A methionine on a strand near the end of the target's chain stands out at this site, where side chains from three separate stretches of the starting binder meet it. The target is a DUF3836 domain-containing protein from Bacteroidaceae, and the minibinder has 84 residues.

Target sequence: MKAKVSLKKLIVSSLFLTLGVSAFAFQNNDFVYNSKEVNGLKVSQSVYKNNNNLLSNYLEYHFKYDDQQRIVEHEAVCWDENQKTWKKVMCVRYAYDDNQVTTSYYKWSNRKGCYVEVPEKTVTMYLTAR

Starting binder: NVEVPREFANALIYVQQELVGIDATDDDLKEATKILVKALKSLGIKDKEKIESLKKLGKKVIKNFVDVDDFDYDEAFEEELEEE

Predicted starting complex, target first:
């Protein structure tokens, strides 16, 4: 079983596709989403667990952009209920050159206290017109 | 390390942003695949070797985010590619 499991996956997809009805009436209400925007750009998105309208922390995503409003970092953090703290999980960073974009992947290391690159996941694209 | 048309690269970045940090469903992965194929079709590429290289890049990108043991990306890609 994966450590970062989202219950929205199993319930929302099944209910929407099977019933063809508004999700509110038959949806799982297992998750509630809240996003924050600055200047039209999403800078964070919180995911809460919903137990009969009692919301609890679950996941949060952070987004950073450059001066051209291009995504440069997407971070995921998860709530640790036992320690009552947010724990870093992973991030993706984007580096742009004129005709190249590189996507780099990082996982948080509790032991080292920093993000550690996962170089085998790096993707470099050399951009062409068509 | 592939030469990638800008429209397809933009689709890949968009898909990456949507998949990061979630436990994606099969439907999410089908939608991601559909987005990549639509971008590919809009480019009008007929070179089979180039199509295959872009398909493989899409597969790598999606697999970087999700454990997809039960999702057949290749089948989904080819089915969507054949759709009119």
């Amino acid at each position: 079983m994966k450590a970062k499991v989202s219950l929205k996956k199993l319930i929302v997809s099944s209910l929407f596709l099977t019933l063809g009805v508004s999700a509110f009436a038959f949806q799982n209400n297992d998750f509630v989403y809240n996003s924050k925007e600055v200047n039209g750009l999403k800078v964070s998105q919180s995911v809460y667990k919903n137990n009969n309208n009692l919301l609890s922390n679950y996941l949060e995503y952070h987004f950073k952009y450059d001066d051209q409003q291009r995504i440069v970092e997407h971070e995921a953090v998860c709530w640790d209920e036992n320690q009552k703290t947010w724990k870093k999980v992973m991030c993706v960073r984007y580096a742009y050159d004129d005709n190249q974009v590189t996507t780099s992947y990082y996982k948080w290391s509790n032991r080292k206290g920093c993000y550690v690159e996962v170089p085998e996941k790096t993707v470099t694209m050399y951009l062409t017109a068509r | 390390n592939v030469e990638v048309p800008r429209e397809f690269a933009n689709a890949l970045i968009y898909v990456q942003q949507e998949l990061v940090g979630i436990d994606a469903t099969d439907d999410d992965l089908k939608e991601a695949t559909k987005i990549l194929v639509k971008a590919l079709k809009s480019l009008g590429i007929k070179d089979k070797e180039k199509i295959e290289s872009l398909k493989k890049l899409g597969k790598k990108v999606i697999k970087n985010f999700v454990d997809v043991d039960d999702f057949d990306y290749d089948e989904a890609f080819e089915e969507e590619l054949e759709e009119e």

That methionine is target M125. The binder pairs a short strand with the one carrying it and lays helices across the neighboring sheet. All structures here are computed, as is every verdict on whether a mutation helps or harms binding; nothing is measured.

What does F65P do to a third-helix phenylalanine that rests on target V92 and Y105? The variant ranks lower. Proline makes no lasting contact, the binder shifts, and its hydrogen bonds to target N99, E120 and R130 disappear, despite gains at Y61 and Y94. Proline probably lacks the reach for this patch and strains the helix.

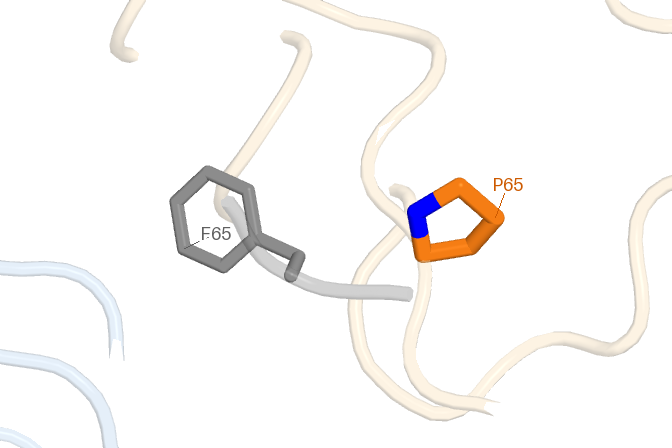
F65P, with the old binder laid onto the new pose and the old side chain gray, the new orange; target residues would be blue, but none is close enough to draw. Dashes in these pictures mark polar contacts in a single prediction; the discussion ignores those that don't recur across predictions.

Binder V4 lies against target M125 and pairs its backbone with Y126 and T128, so how does V4I fare? It ranks far lower, and no reliable binding pose emerges. Isoleucine adds only one carbon, which suggests a tight fit beside the paired strands.

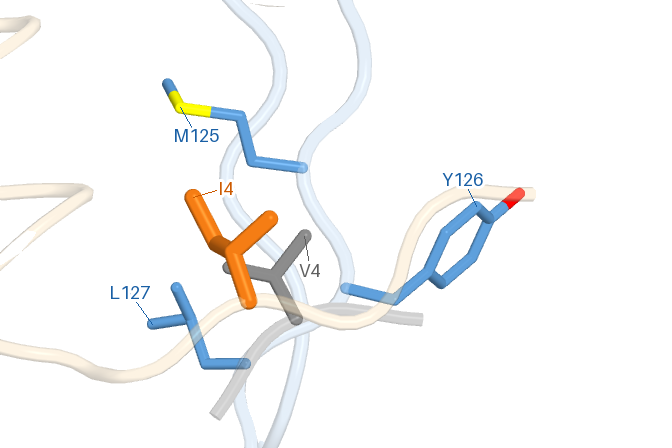
V4I beside target M125, Y126 and L127.

What if the phenylalanine on target V92 and Y105 is replaced through F65M? This mutation is predicted to stabilize the complex and enters the working design. Methionine keeps both contacts, while binder Q16 gains a hydrogen bond to target Y94 and binder V20 meets target Y61. Those gains also accompany proline, so the likelier advantage is a flexible, helix-friendly side chain that still covers the patch.

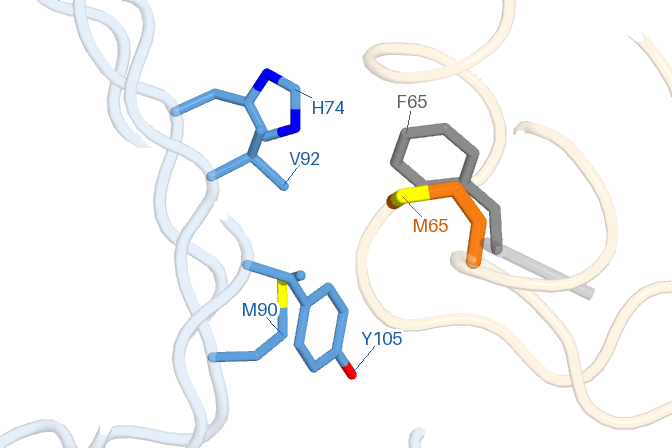
F65M among target H74, M90, V92 and Y105.

How does E3A/E31K compare, when binder E3 only grazes target Y126 and T128, and E31 in the second helix has no lasting partner? The ranking is about level, so the working design stays. Neither replacement engages the target more closely, which may explain why the charge changes matter little. Elsewhere, binder V20 gains target F63 and binder M65 loses target V92.

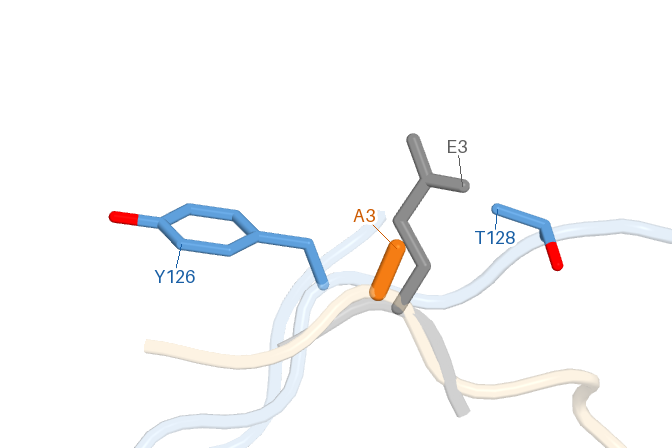
E3A near target Y126 and T128.

What follows from V4T/P5M, which alters the strand valine on target M125 and the proline on target R130? A large destabilization is predicted. The binder moves: M5 reaches target L127, T128 and A129, but T4 loses its hold, and N1 and V2 let go of target Y126. Threonine's polar hydroxyl may suit the valine's nonpolar surroundings poorly, though either mutation could be responsible.

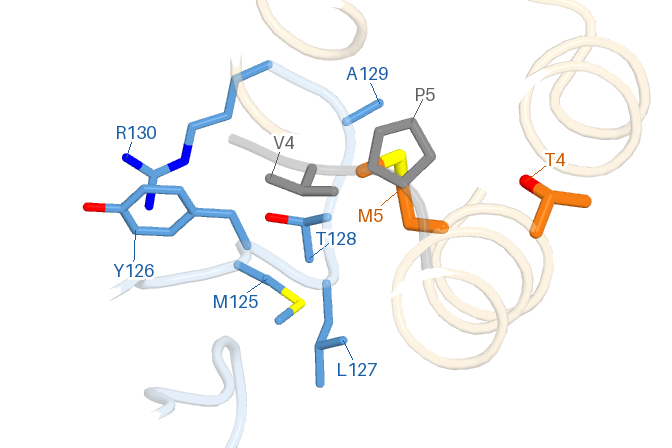
V4T/P5M along target residues M125 to R130.

Binder V2 forms backbone hydrogen bonds with target T124 and Y126, so what does V2F change? The rank hardly moves, and the variant is not kept. Phenylalanine retains those bonds, although binder N1 loses target Y126. This position seems to work mainly through its backbone.

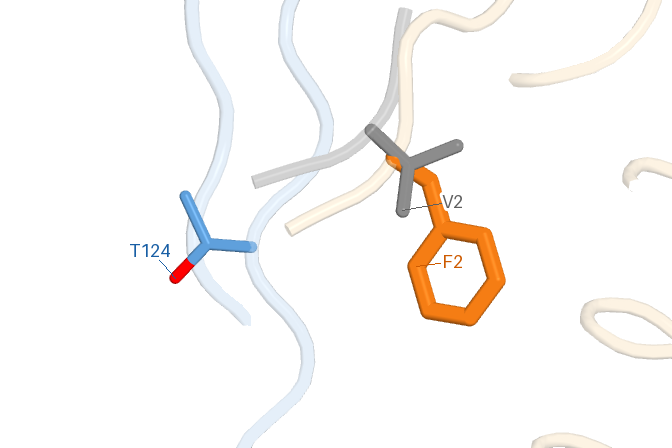
V2F next to target T124.

What about G21L/D28I, replacing a loop glycine that brushes target Y61 and a second-helix aspartate that touches target L7? The variant ranks about the same and is set aside. In a shifted pose, leucine settles against target L59, A76, V89 and M90, while I28 has no steady partner and binder M65 loses target V92. The gains and losses may cancel.

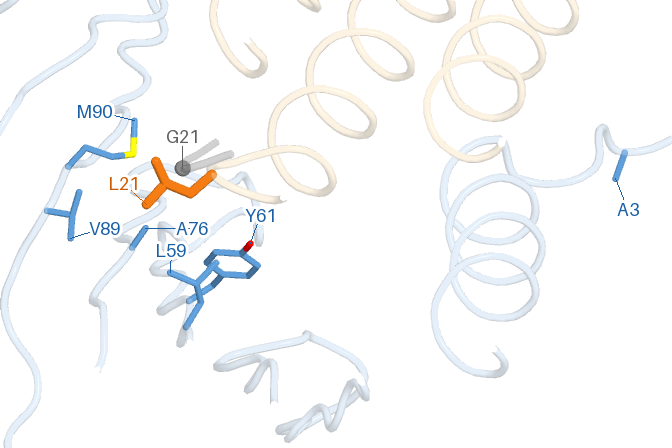
G21L with target L59, Y61, A76, V89 and M90.

Third-helix N64 touches target K121 and hydrogen-bonds with it, including to its backbone, so what happens with N64K? Predicted stability falls sharply, leaving no dependable pose. Lysine probably cannot reproduce the short amide's bonding geometry, and it brings a positive charge next to another.

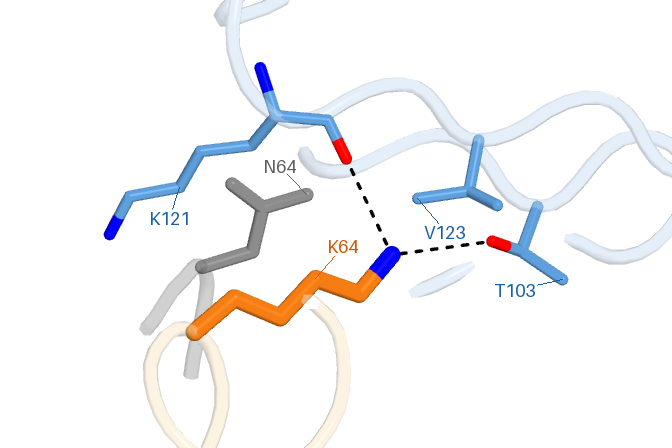
N64K near target T103, K121 and V123.

Where does V4S/I13W rank, given that it changes the valine on target M125 and a first-helix isoleucine on target Y94? Far below the working design, with no trustworthy pose. Serine may give up nonpolar packing and tryptophan may crowd the sheet, but their effects cannot be separated.

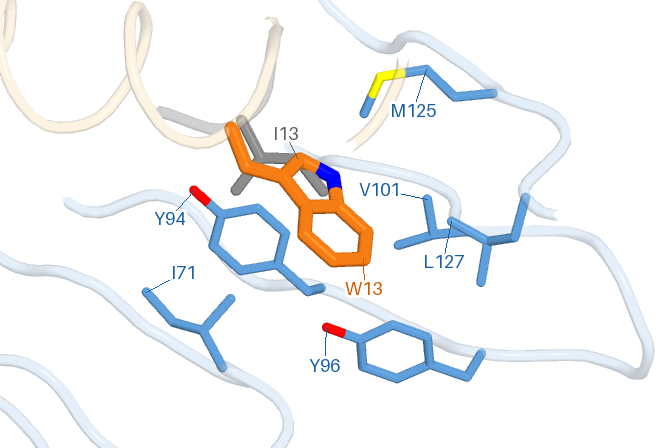
I13W among target I71, Y94, Y96, M125 and L127.

Binder P5 rests on target R130, while R6 hydrogen-bonds to target N99, lies on L127 and pairs with the T128 backbone; what does P5M/R6Y do? It is predicted to destabilize the complex greatly, and the binder's placement becomes uncertain. Losing proline's rigidity where strand meets helix, arginine's long polar reach, or both could account for this.

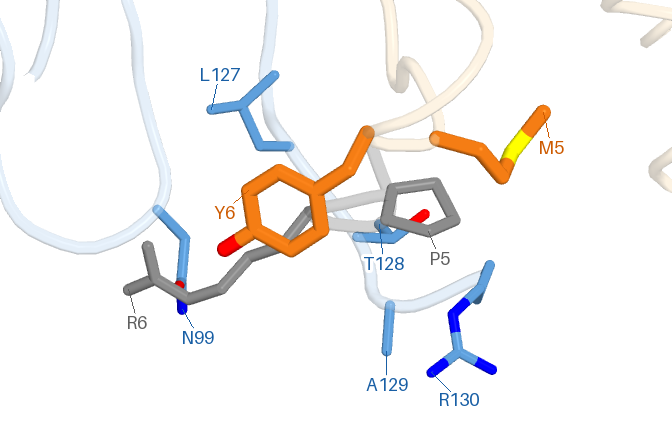
P5M/R6Y beside target N99, L127, T128 and R130.

What comes of I22M, at a loop position that only skims target Y61? The variant ranks higher and becomes the working design, carrying F65M with it. The pose shifts, yet methionine makes just glancing contact with target F24 and Y61. These contacts do not explain the gain.

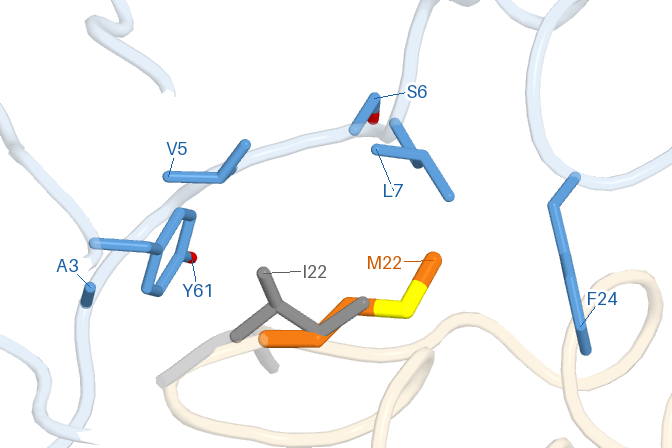
I22M near target V5, L7, F24 and Y61.

How does E18D/L43M fare, with first-helix E18 against target F24 and second-helix L43 at the fringe of target R130? It ranks lower. The shorter D18 loses its partner, while the M43 backbone bonds to R130. As the binder shifts, Q16 and N64 gain target Y105, but binder V20 loses its bond to target Y61 and its contact with M90. The losses may outweigh the gains, with neither mutation singled out.

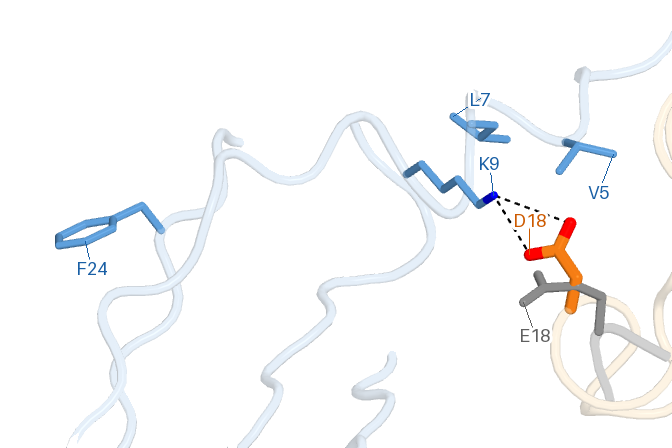
E18D near target V5, L7, K9 and F24.

Loop residue D23 has no lasting contact with the target, so what is the effect of D23E? Predicted stability is essentially unchanged, and aspartate stays. Glutamate finds no partner either, as might be expected when the charge is kept and the side chain only slightly lengthened.

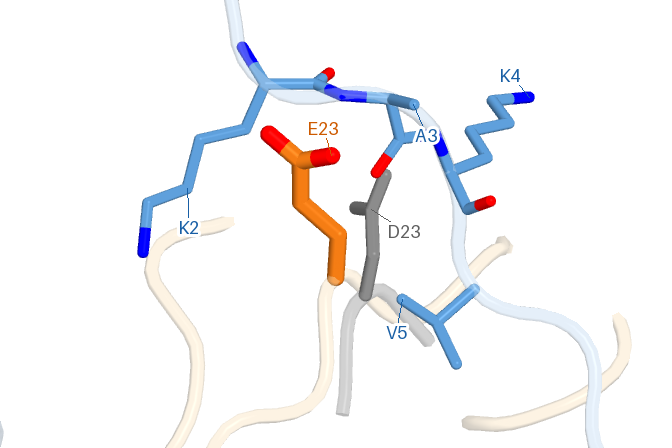
D23E near target K2, A3, K4 and V5.

What does A9V/I13P do to first-helix positions that sit on target M125 and Y94? The variant drops far down the ranking and yields no convincing pose. Proline within the helix probably breaks its backbone hydrogen bonding, and branched valine may crowd M125, though neither is tested alone.

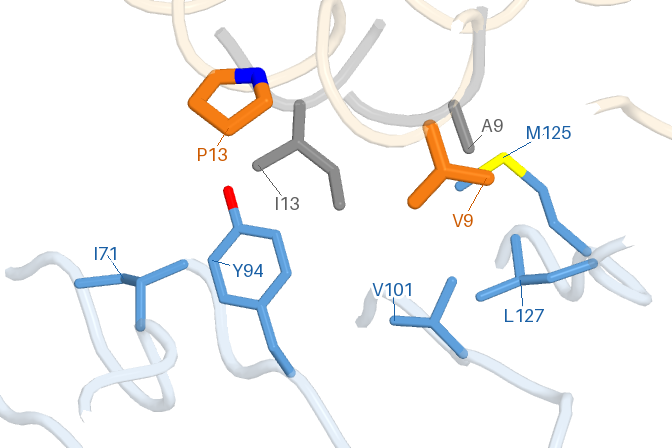
A9V/I13P laid onto the earlier design's pose, with target I71, Y94, V101, M125 and L127.

Binder V20 touches target Y61, H74 and M90 and bonds to Y61 through its backbone, while third-helix V61 only just reaches target V123; how does V20G/V61M compare? The pair is predicted to stabilize the complex, and both mutations join the working design. Binder M61 lies across target V123 and M125, and the G20 backbone bonds to target H74. In the shifted pose, binder Q16 trades contact with target Y94 for a hydrogen bond to Y105, and binder Q17 engages target F63 and Y65. Methionine's reach and glycine's flexibility are both plausible contributors, with no way to divide the credit.

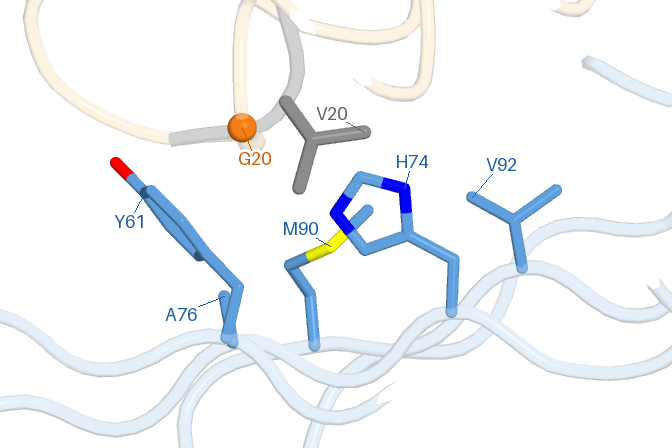
V20G with target Y61, H74, A76, M90 and V92.

What happens with Q17I, where the first-helix glutamine rests on target F63 and I71 and hydrogen-bonds to target Y65? The variant ranks about even and is not adopted. Isoleucine keeps the packing but loses the hydrogen bond, and binder M22 leaves target C78. Better nonpolar contact may offset those losses.

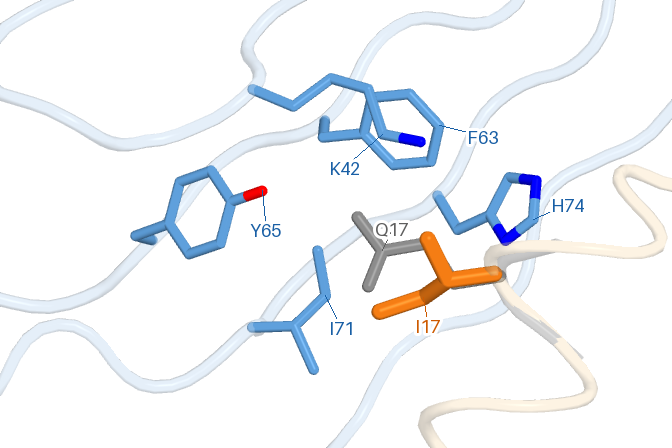
Q17I among target K42, F63, Y65, I71 and H74.

The best design overall carries V20G, I22M, V61M and F65M. It ranks far higher than the start, and its interface is predicted with confidence.

Final binder: NVEVPREFANALIYVQQELGGMDATDDDLKEATKILVKALKSLGIKDKEKIESLKKLGKKMIKNMVDVDDFDYDEAFEEELEEE

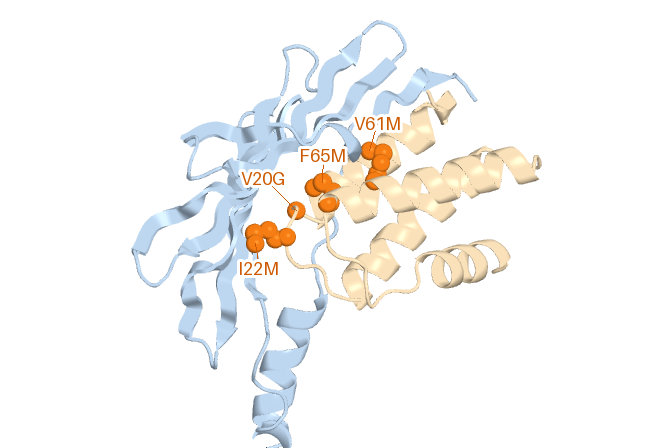
The final complex, with the target pale blue, the binder pale orange and side chains that differ from the start shown as orange spheres.

The predictions favor a binder that pairs its first strand with target Y126 and T128 and surrounds target M125 with well-fitted nonpolar side chains: V4, A9, L57 and M61. Valine is preferred at binder position 4, where even isoleucine is strongly disfavored. Binder P5, R6, A9 and I13 are best retained, although the evidence comes only from paired mutations.

Along the third helix, the models favor asparagine at binder position 64 for hydrogen bonding with target K121, and methionine at 65 to cover target M90, V92 and Y105. In the loop, they favor methionine at 22, which ends up on target L59, C78 and V89, and glycine at 20 when combined with M61. Binder positions 2, 3, 17, 23 and 31 tolerate the substitutions tried. The changes to avoid, by these predictions, are proline in the contacting helices, lysine facing target K121, and departures from the close fit around target M125.